Student: The target is the DNA-binding transcriptional dual regulator Crp, from Pirellulaceae.

Target sequence: MVNEPVTPSRLRDVQLGCDLPEVDQQTIANHGRLIRLAEGETVFREGERHSWVYWIVDGSVALEMTTGGTAPMSLLTLGRADLLAWSTMLGNRRMISTATATSPVELLAFDANELRELCQSNHEIGYQIMTHVAKQLASRLLATRLQLLDLFSHPSECDQ

Starting minibinder: NDDDDDEDDERMIALLLEAAEEIITLMYMQNQGGNGEELYRKYSEKLEAAVENIDAMIALFKALAEATESEELREIIESIIEEVEKHRQ

The predicted pose of the binder on its target:
Amino acid sequence: MVNEPVTPSRLRDVQLGCDLPEVDQQTIANHGRLIRLAEGETVFREGERHSWVYWIVDGSVALEMTTGGTAPMSLLTLGRADLLAWSTMLGNRRMISTATATSPVELLAFDANELRELCQSNHEIGYQIMTHVAKQLASRLLATRLQLLDLFSHPSECDQ
Amino acid sequence: NDDDDDEDDERMIALLLEAAEEIITLMYMQNQGGNGEELYRKYSEKLEAAVENIDAMIALFKALAEATESEELREIIESIIEEVEKHRQ
């Protein structure tokens, strides 16, 4: 994993903080790190206590879960600008899924405690980050609901 | 029959887990400034206990539907419960 400094332009690549003054964008960027992963590498594993939150700058990541205790099942594929591991902002939590790179991936990574503290100490930054996260989660919930409805209407069988 | 449908059941459970985490996080964000952190911790613990147990998962969704103050979120949760219960037959 390679850590590189983040610039405000990288925040814009994931649509984070775009409405903030440049100085606030730089403040956010100073807390961030760029991480690169090869295809097949793991961002985090199911059951692990994890303390980072990420946005995907480029590439694709699959969320996988082990249900029934056998092979992992791919649930969602996430791409550019998508959020990973937001739940870590609320504490050092065990992950309910494994995130695996399905292509070469570049991630904008934040230490969750540091990002939470930044949001608490600078309310304009906090509002913009929380608004961005809420929009992403709402969109993801609607997409997840559609997948559930589709599963019940067209069970995932290999017949079409 | 049941063996051939195991992949569908596994996918359903995984989607329910993802939906629950999204719902719990959205509820936290809608309750900032109140007891949101405690409620988030409570339901996240319930989610961890409900993994791979569909009856516990349905019970969790019902509790979330009662707990949320958002009518829009409640309607989504209730729609999910309804579809899951229909497909368990």

Tutor: All structures and effects here come from computation, not experiment.

Student: What happens if the binder goes from methionine 12 to isoleucine, valine 84 to isoleucine and histidine 87 to alanine? From its first and third helices, all three touch target Phe152.

Tutor: Predicted affinity decreases. All still reach Phe152, and Ile12 adds target Leu151, but binder Arg11 loses its hydrogen bond to target Gln147. No single replacement can be blamed.

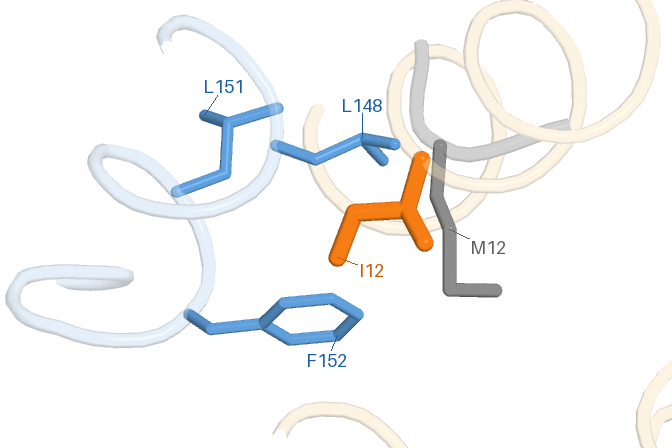
Methionine 12 to isoleucine near Leu151 and Phe152, with old side chains gray, new ones orange and target residues blue. Only one of the repeated predictions is pictured each time, with dashes for its possible hydrogen bonds; only those that persist from model to model count as bonds in the text.

Student: Next come glutamate 21 to histidine, glutamate 22 to tryptophan and histidine 87 to phenylalanine. The first-helix glutamates hydrogen-bond to target Ser87 and Thr144, respectively.

Tutor: Predicted affinity decreases sharply, and no reliable binding arrangement emerges. Bulky rings may fit poorly where flexible polar chains lay.

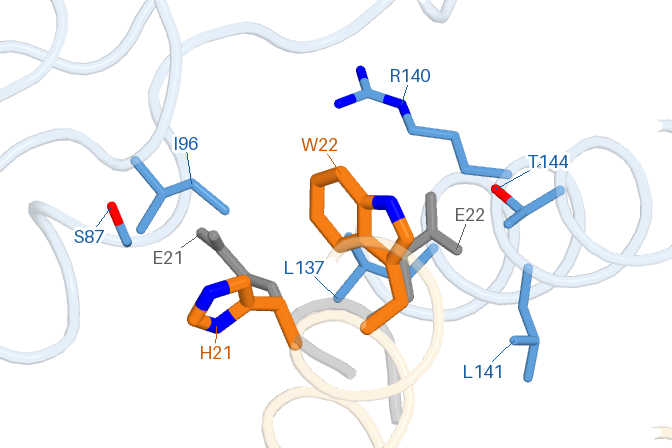
Glutamate 21 to histidine and glutamate 22 to tryptophan, near target Ser87, Arg140 and Thr144.

Student: What about leucine 26 to isoleucine, tyrosine 28 to leucine and methionine 29 to alanine? These first-helix residues contact target Leu137, Leu90 and the Met130–Ala134 stretch, respectively.

Tutor: That is predicted to impair binding. Ile26 adds target Ala138 and Leu141, and Leu28 keeps Leu90, but Ala29 only grazes its hydrophobic patch, perhaps leaving it underfilled.

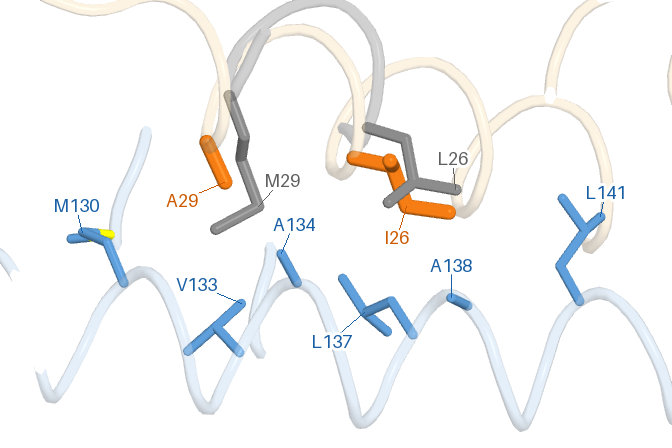
Leucine 26 to isoleucine and methionine 29 to alanine, beside target Met130, Ala134 and Leu137.

Student: And arginine 11 to tyrosine, isoleucine 23 to asparagine and isoleucine 80 to tyrosine? Arg11 hydrogen-bonds to target Gln147 and the Ser74 backbone; the isoleucines touch Leu141 and Leu148.

Tutor: A large decrease in predicted affinity follows. Tyr11 keeps only the Gln147 bond, and polar Asn23 nearly leaves Leu141. Tyr80's new hydrogen bond to the Leu141 backbone apparently cannot compensate.

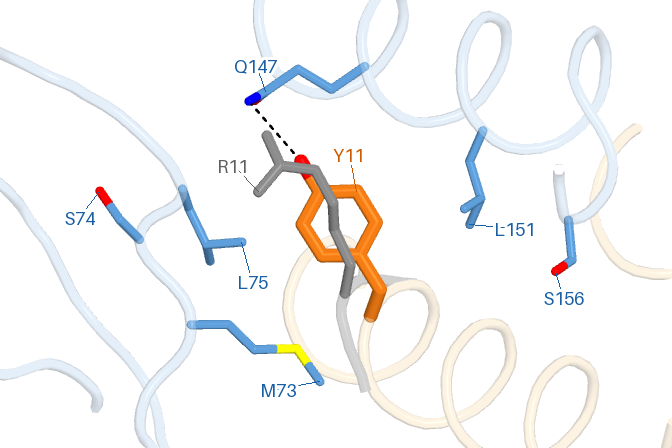
Arginine 11 to tyrosine, near target Met73, Ser74 and Gln147.

Student: In the first helix, consider aspartate 8 to tyrosine, methionine 12 to tryptophan and alanine 14 to leucine. Asp8 bonds to the target's Ser156 backbone, Met12 touches Phe152, and Ala14 meets Met65 and Leu75.

Tutor: The variant is predicted to impair binding. Trp12 and Leu14 touch more of the target, but Tyr8 has no lasting partner, and binder Glu21 loses its Ser87 bond. The lost hydrogen bonds may outweigh the added packing.

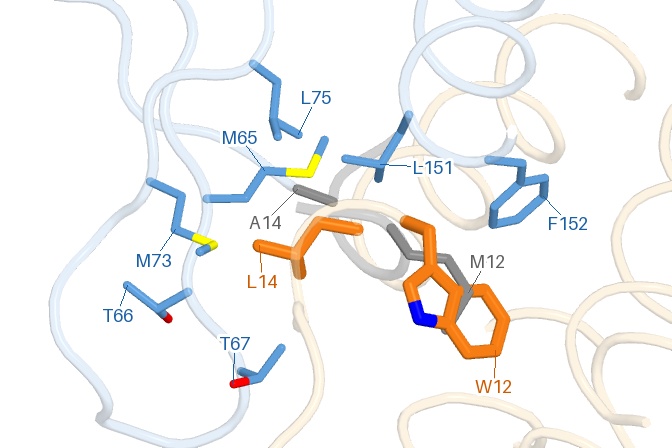
Methionine 12 to tryptophan and alanine 14 to leucine, with target Met65, Leu75 and Phe152.

Student: How about glutamate 10 to glutamine, glutamate 18 to glutamine and methionine 29 to isoleucine? They touch target Thr67 and Met73, Leu76 and Thr144, and the Met130–Ala134 patch, respectively.

Tutor: Predicted affinity increases, and this becomes the working design. Gln10 rests against target Gly68, Gln18 brushes a largely hydrophobic pocket, and Ile29 keeps Val133 and Ala134. Removing a charge near that pocket may help, since burying charge is costly, but the replacements cannot be separated.

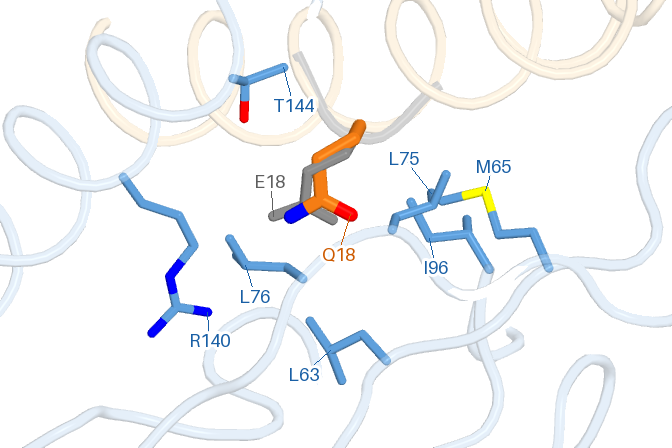
Glutamate 18 to glutamine, among target Leu63, Met65, Leu76 and Thr144.

Student: What of glutamine 32 to glutamate, glycine 36 to tyrosine and methionine 57 to asparagine? Gln32 grazes target Met130; Gly36, in a loop, and Met57, in the second helix, have no stable partners.

Tutor: This is predicted to impair binding severely. The binder shifts, with Tyr36 against target His123, Gly126, Tyr127 and Met130, while Glu32 and Asn57 make only glancing contact. Binder Glu22 loses its Thr144 bond, but the cause of the decline is unclear.

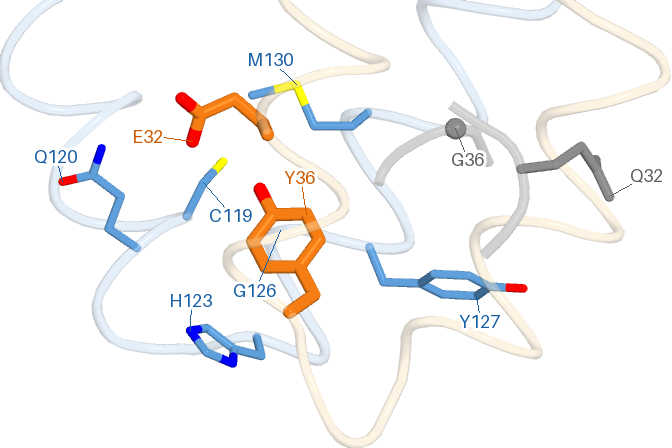
Glycine 36 to tyrosine and glutamine 32 to glutamate near target His123 and Met130, with the old binder overlaid on the new pose.

Student: Take glutamate 22 to methionine, glutamate 52 to valine and isoleucine 76 to glutamate, one per helix. They bond to target Thr144, bond to the Gly68 backbone, and touch Leu141 and Leu142, respectively.

Tutor: Predicted affinity is essentially unchanged, so the working design stays. Met22 still lies against Arg140 and Leu141, Val52 loses contact, and Glu76 keeps little. Both hydrogen bonds may be dispensable.

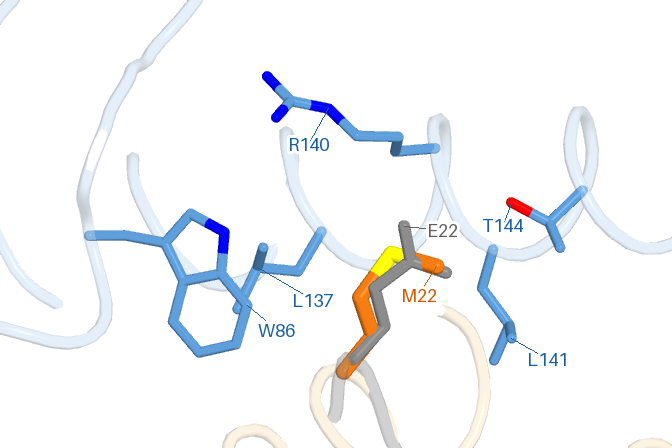
Glutamate 22 to methionine, beside target Arg140, Leu141 and Thr144.

Student: And glutamine 10 to leucine, leucine 26 to alanine and glutamate 83 to arginine? Their target partners are Gly68, Ala134 with Leu137, and Leu149 with Phe152.

Tutor: Predicted affinity decreases steeply, with no dependable placement of the binder. Shrinking Leu26 could hollow out the hydrophobic interface, though the other replacements may contribute.

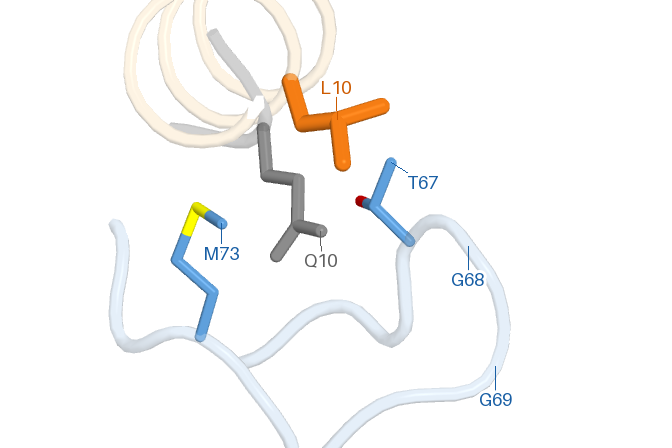
Glutamine 10 to leucine, near target Thr67 and Gly68.

Student: Suppose arginine 11 to tyrosine comes with alanine 19 to leucine and isoleucine 23 to arginine. Arg11 touches target Met73, Ser74 and Leu151, Ala19 skims Leu141 and Thr144, and Ile23 meets Leu141.

Tutor: The combination is predicted to impair binding greatly, leaving the complex uncertain. Both Tyr11 variants also put a polar residue at 23, against hydrophobic Leu141, so either position could be responsible.

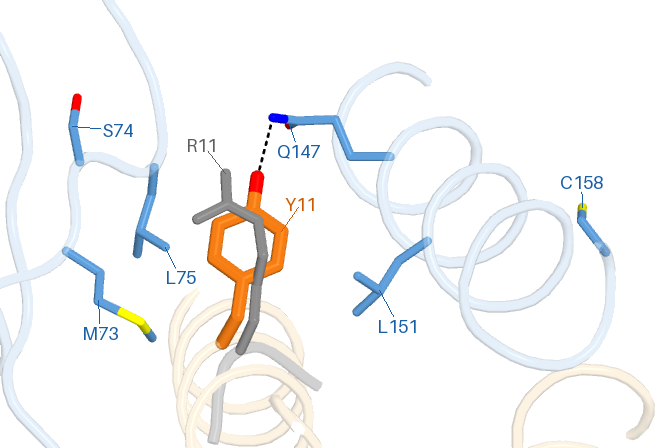
Arginine 11 to tyrosine, with target Met73, Ser74 and Leu151.

Student: What about arginine 11 to serine, leucine 16 to methionine and glutamate 21 to methionine? Leu16 contacts target Leu148, and Glu21 now touches Ile96.

Tutor: Predicted affinity decreases. Met21 keeps Ile96, but Met16 hardly reaches Leu148, and Ser11 retains only Leu151. Serine is probably too short to span arginine's partners.

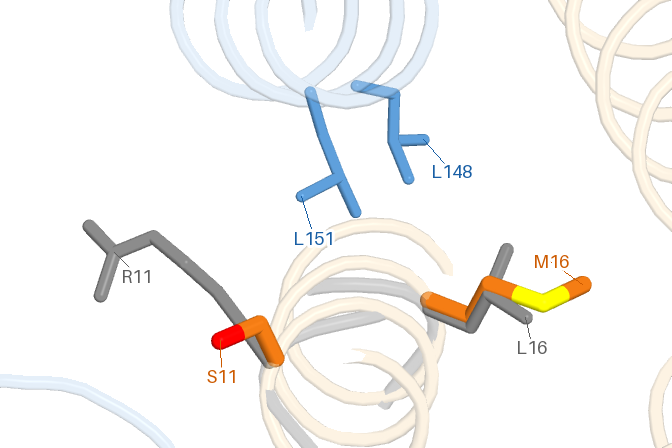
Arginine 11 to serine and leucine 16 to methionine near target Leu148 and Leu151, with the old binder overlaid on the new pose.

Student: Then glutamate 21 to aspartate, leucine 26 to isoleucine and tyrosine 28 to lysine? They currently meet target Ile96, Ala134 with Leu137, and Leu90.

Tutor: These are predicted to impair binding. Asp21 keeps Ile96, and Lys28 adds a bond to the Leu90 backbone, but Ile26 loses Ala134. Both Ile26 variants also remove Tyr28, so either leucine's shape or tyrosine's ring may matter.

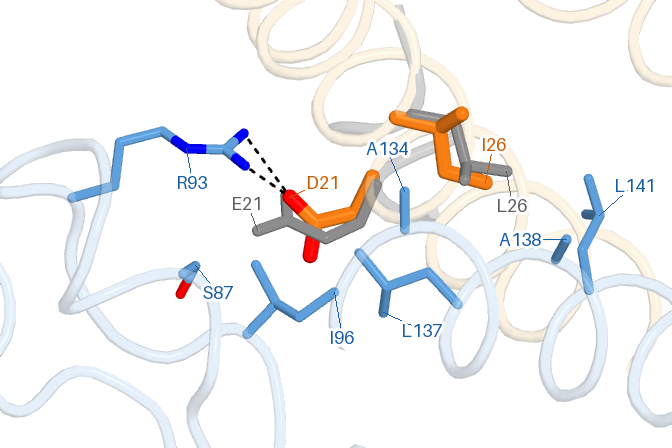
Leucine 26 to isoleucine and glutamate 21 to aspartate, near target Ile96, Ala134 and Leu137.

Student: Consider leucine 15 to phenylalanine, isoleucine 29 to glutamate and valine 84 to asparagine. Leu15 nestles among target Leu75, Thr144, Gln147 and Leu148; Ile29 covers Val133 and Ala134; Val84 touches Phe152.

Tutor: Predicted affinity decreases greatly, and the binder finds no convincing position. The ring may crowd Leu15's site, while glutamate and asparagine likely suit hydrophobic partners poorly.

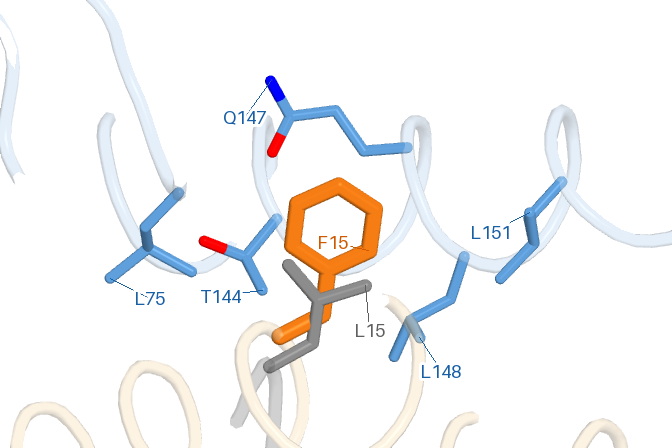
Leucine 15 to phenylalanine, among target Leu75, Thr144, Gln147 and Leu148.

Student: What about glycine 36 to tyrosine in the loop, with asparagine 53 to glutamine and leucine 64 to isoleucine in the second helix? None has a steady target partner.

Tutor: This variant is predicted to improve binding and becomes the working design. The binder shifts: Tyr36 covers target His123, Gly126 and Met130 and bonds to the Gly126 backbone, Gln53 bonds to Arg145, and Ile64 meets Phe152. Engaging the second helix probably helps. Tyr36 fared badly in different company, so it cannot take sole credit.

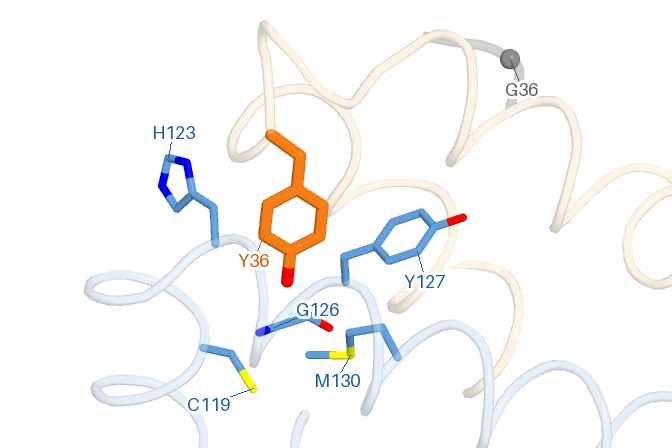
Glycine 36 to tyrosine near target His123, Gly126 and Met130, with the old binder overlaid on the new pose.

Student: And alanine 14 to aspartate, leucine 15 to methionine and methionine 57 to glutamine? Ala14 touches target Leu75, Leu15 meets Thr144, Gln147 and Leu148, and Met57 now lies against Leu141, Thr144, Arg145 and Leu148.

Tutor: Predicted affinity decreases drastically, without a trustworthy structure. Placing a charge and an amide against leucines is a plausible cause.

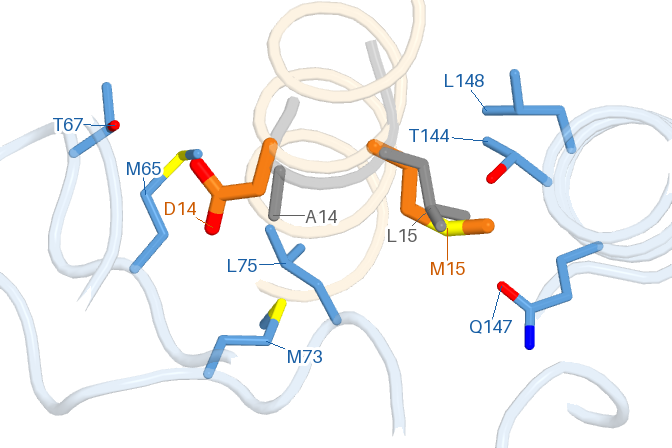
Alanine 14 to aspartate and leucine 15 to methionine, near target Leu75, Thr144 and Leu148.

Student: How about aspartate 8 to arginine, leucine 47 to phenylalanine and methionine 57 to asparagine? Asp8 and Leu47 just brush target Leu151 and Ala134, while Met57 spans Leu141 to Leu148.

Tutor: That is predicted to impair binding. Arg8 reaches target Pro155 and Phe47 grazes Thr131, but Asn57 keeps only Arg145. Losing methionine's hydrophobic reach is a likely reason.

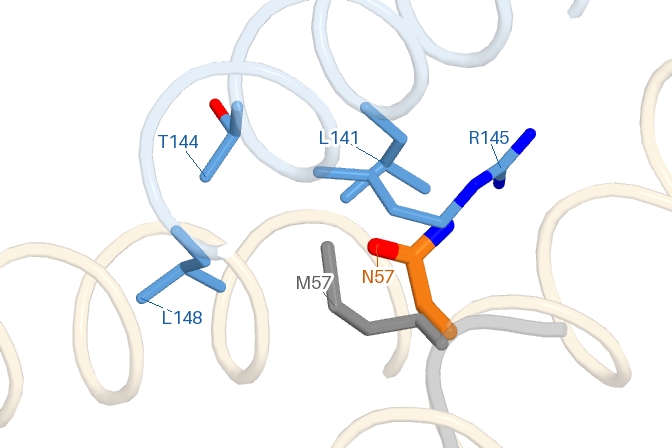
Methionine 57 to asparagine, beside target Leu141, Arg145 and Leu148.

Student: What of leucine 17 to methionine, phenylalanine 61 to leucine and isoleucine 64 to phenylalanine? Leu17 contacts target Met65, Phe61 skims Leu148, and Ile64 touches Phe152.

Tutor: Predicted affinity decreases substantially. Met17 keeps Met65, Leu61 loses contact, and Phe64 adds Leu148. Elsewhere, binder Glu21 loses its salt bridge to target Arg93, and Asn35 its backbone bond to His123. The larger ring may nudge the whole binder.

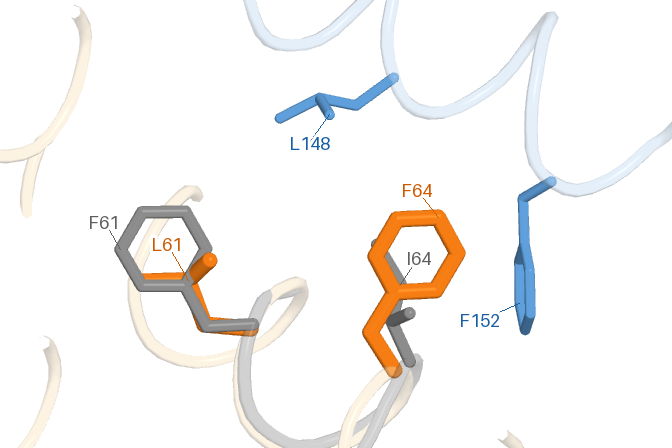
Isoleucine 64 to phenylalanine and phenylalanine 61 to leucine, near target Leu148 and Phe152.

Student: Which design is best overall?

Tutor: The one carrying Gln10, Gln18, Ile29, Tyr36, Gln53 and Ile64, with a large increase in predicted affinity over the start and a confidently modelled interface.

Final sequence: NDDDDDEDDQRMIALLLQAAEEIITLMYIQNQGGNYEELYRKYSEKLEAAVEQIDAMIALFKAIAEATESEELREIIESIIEEVEKHRQ

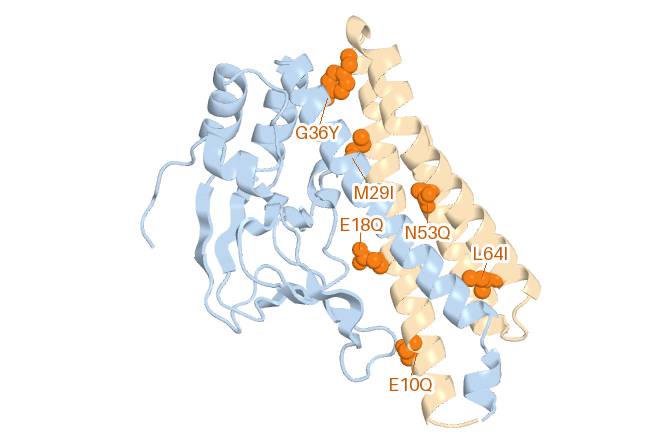
The final complex, with the target pale blue, the binder pale orange and replaced side chains as orange spheres.

Student: What does this target want from a binder?

Tutor: The predictions favor hydrophobic coverage of the target's Met130–Phe152 stretch by the binder's first two helices, though grouped replacements leave individual roles uncertain. Binder Leu15, Leu16, Ile23, Leu26, Ile29, Met57 and Ile64 supply medium-sized nonpolar side chains, and Tyr36 covers the end near target His123.

Around these, the predictions favor long polar chains: Arg11 toward target Gln147, Glu21 toward Ser87 and Arg93, and Gln53 toward Arg145, with neutral glutamines at 10 and 18. They argue against polar or charged residues at 14, 23, 29 and 57, alanine at 26 or 29, and aromatic rings at 11, 15 or 64.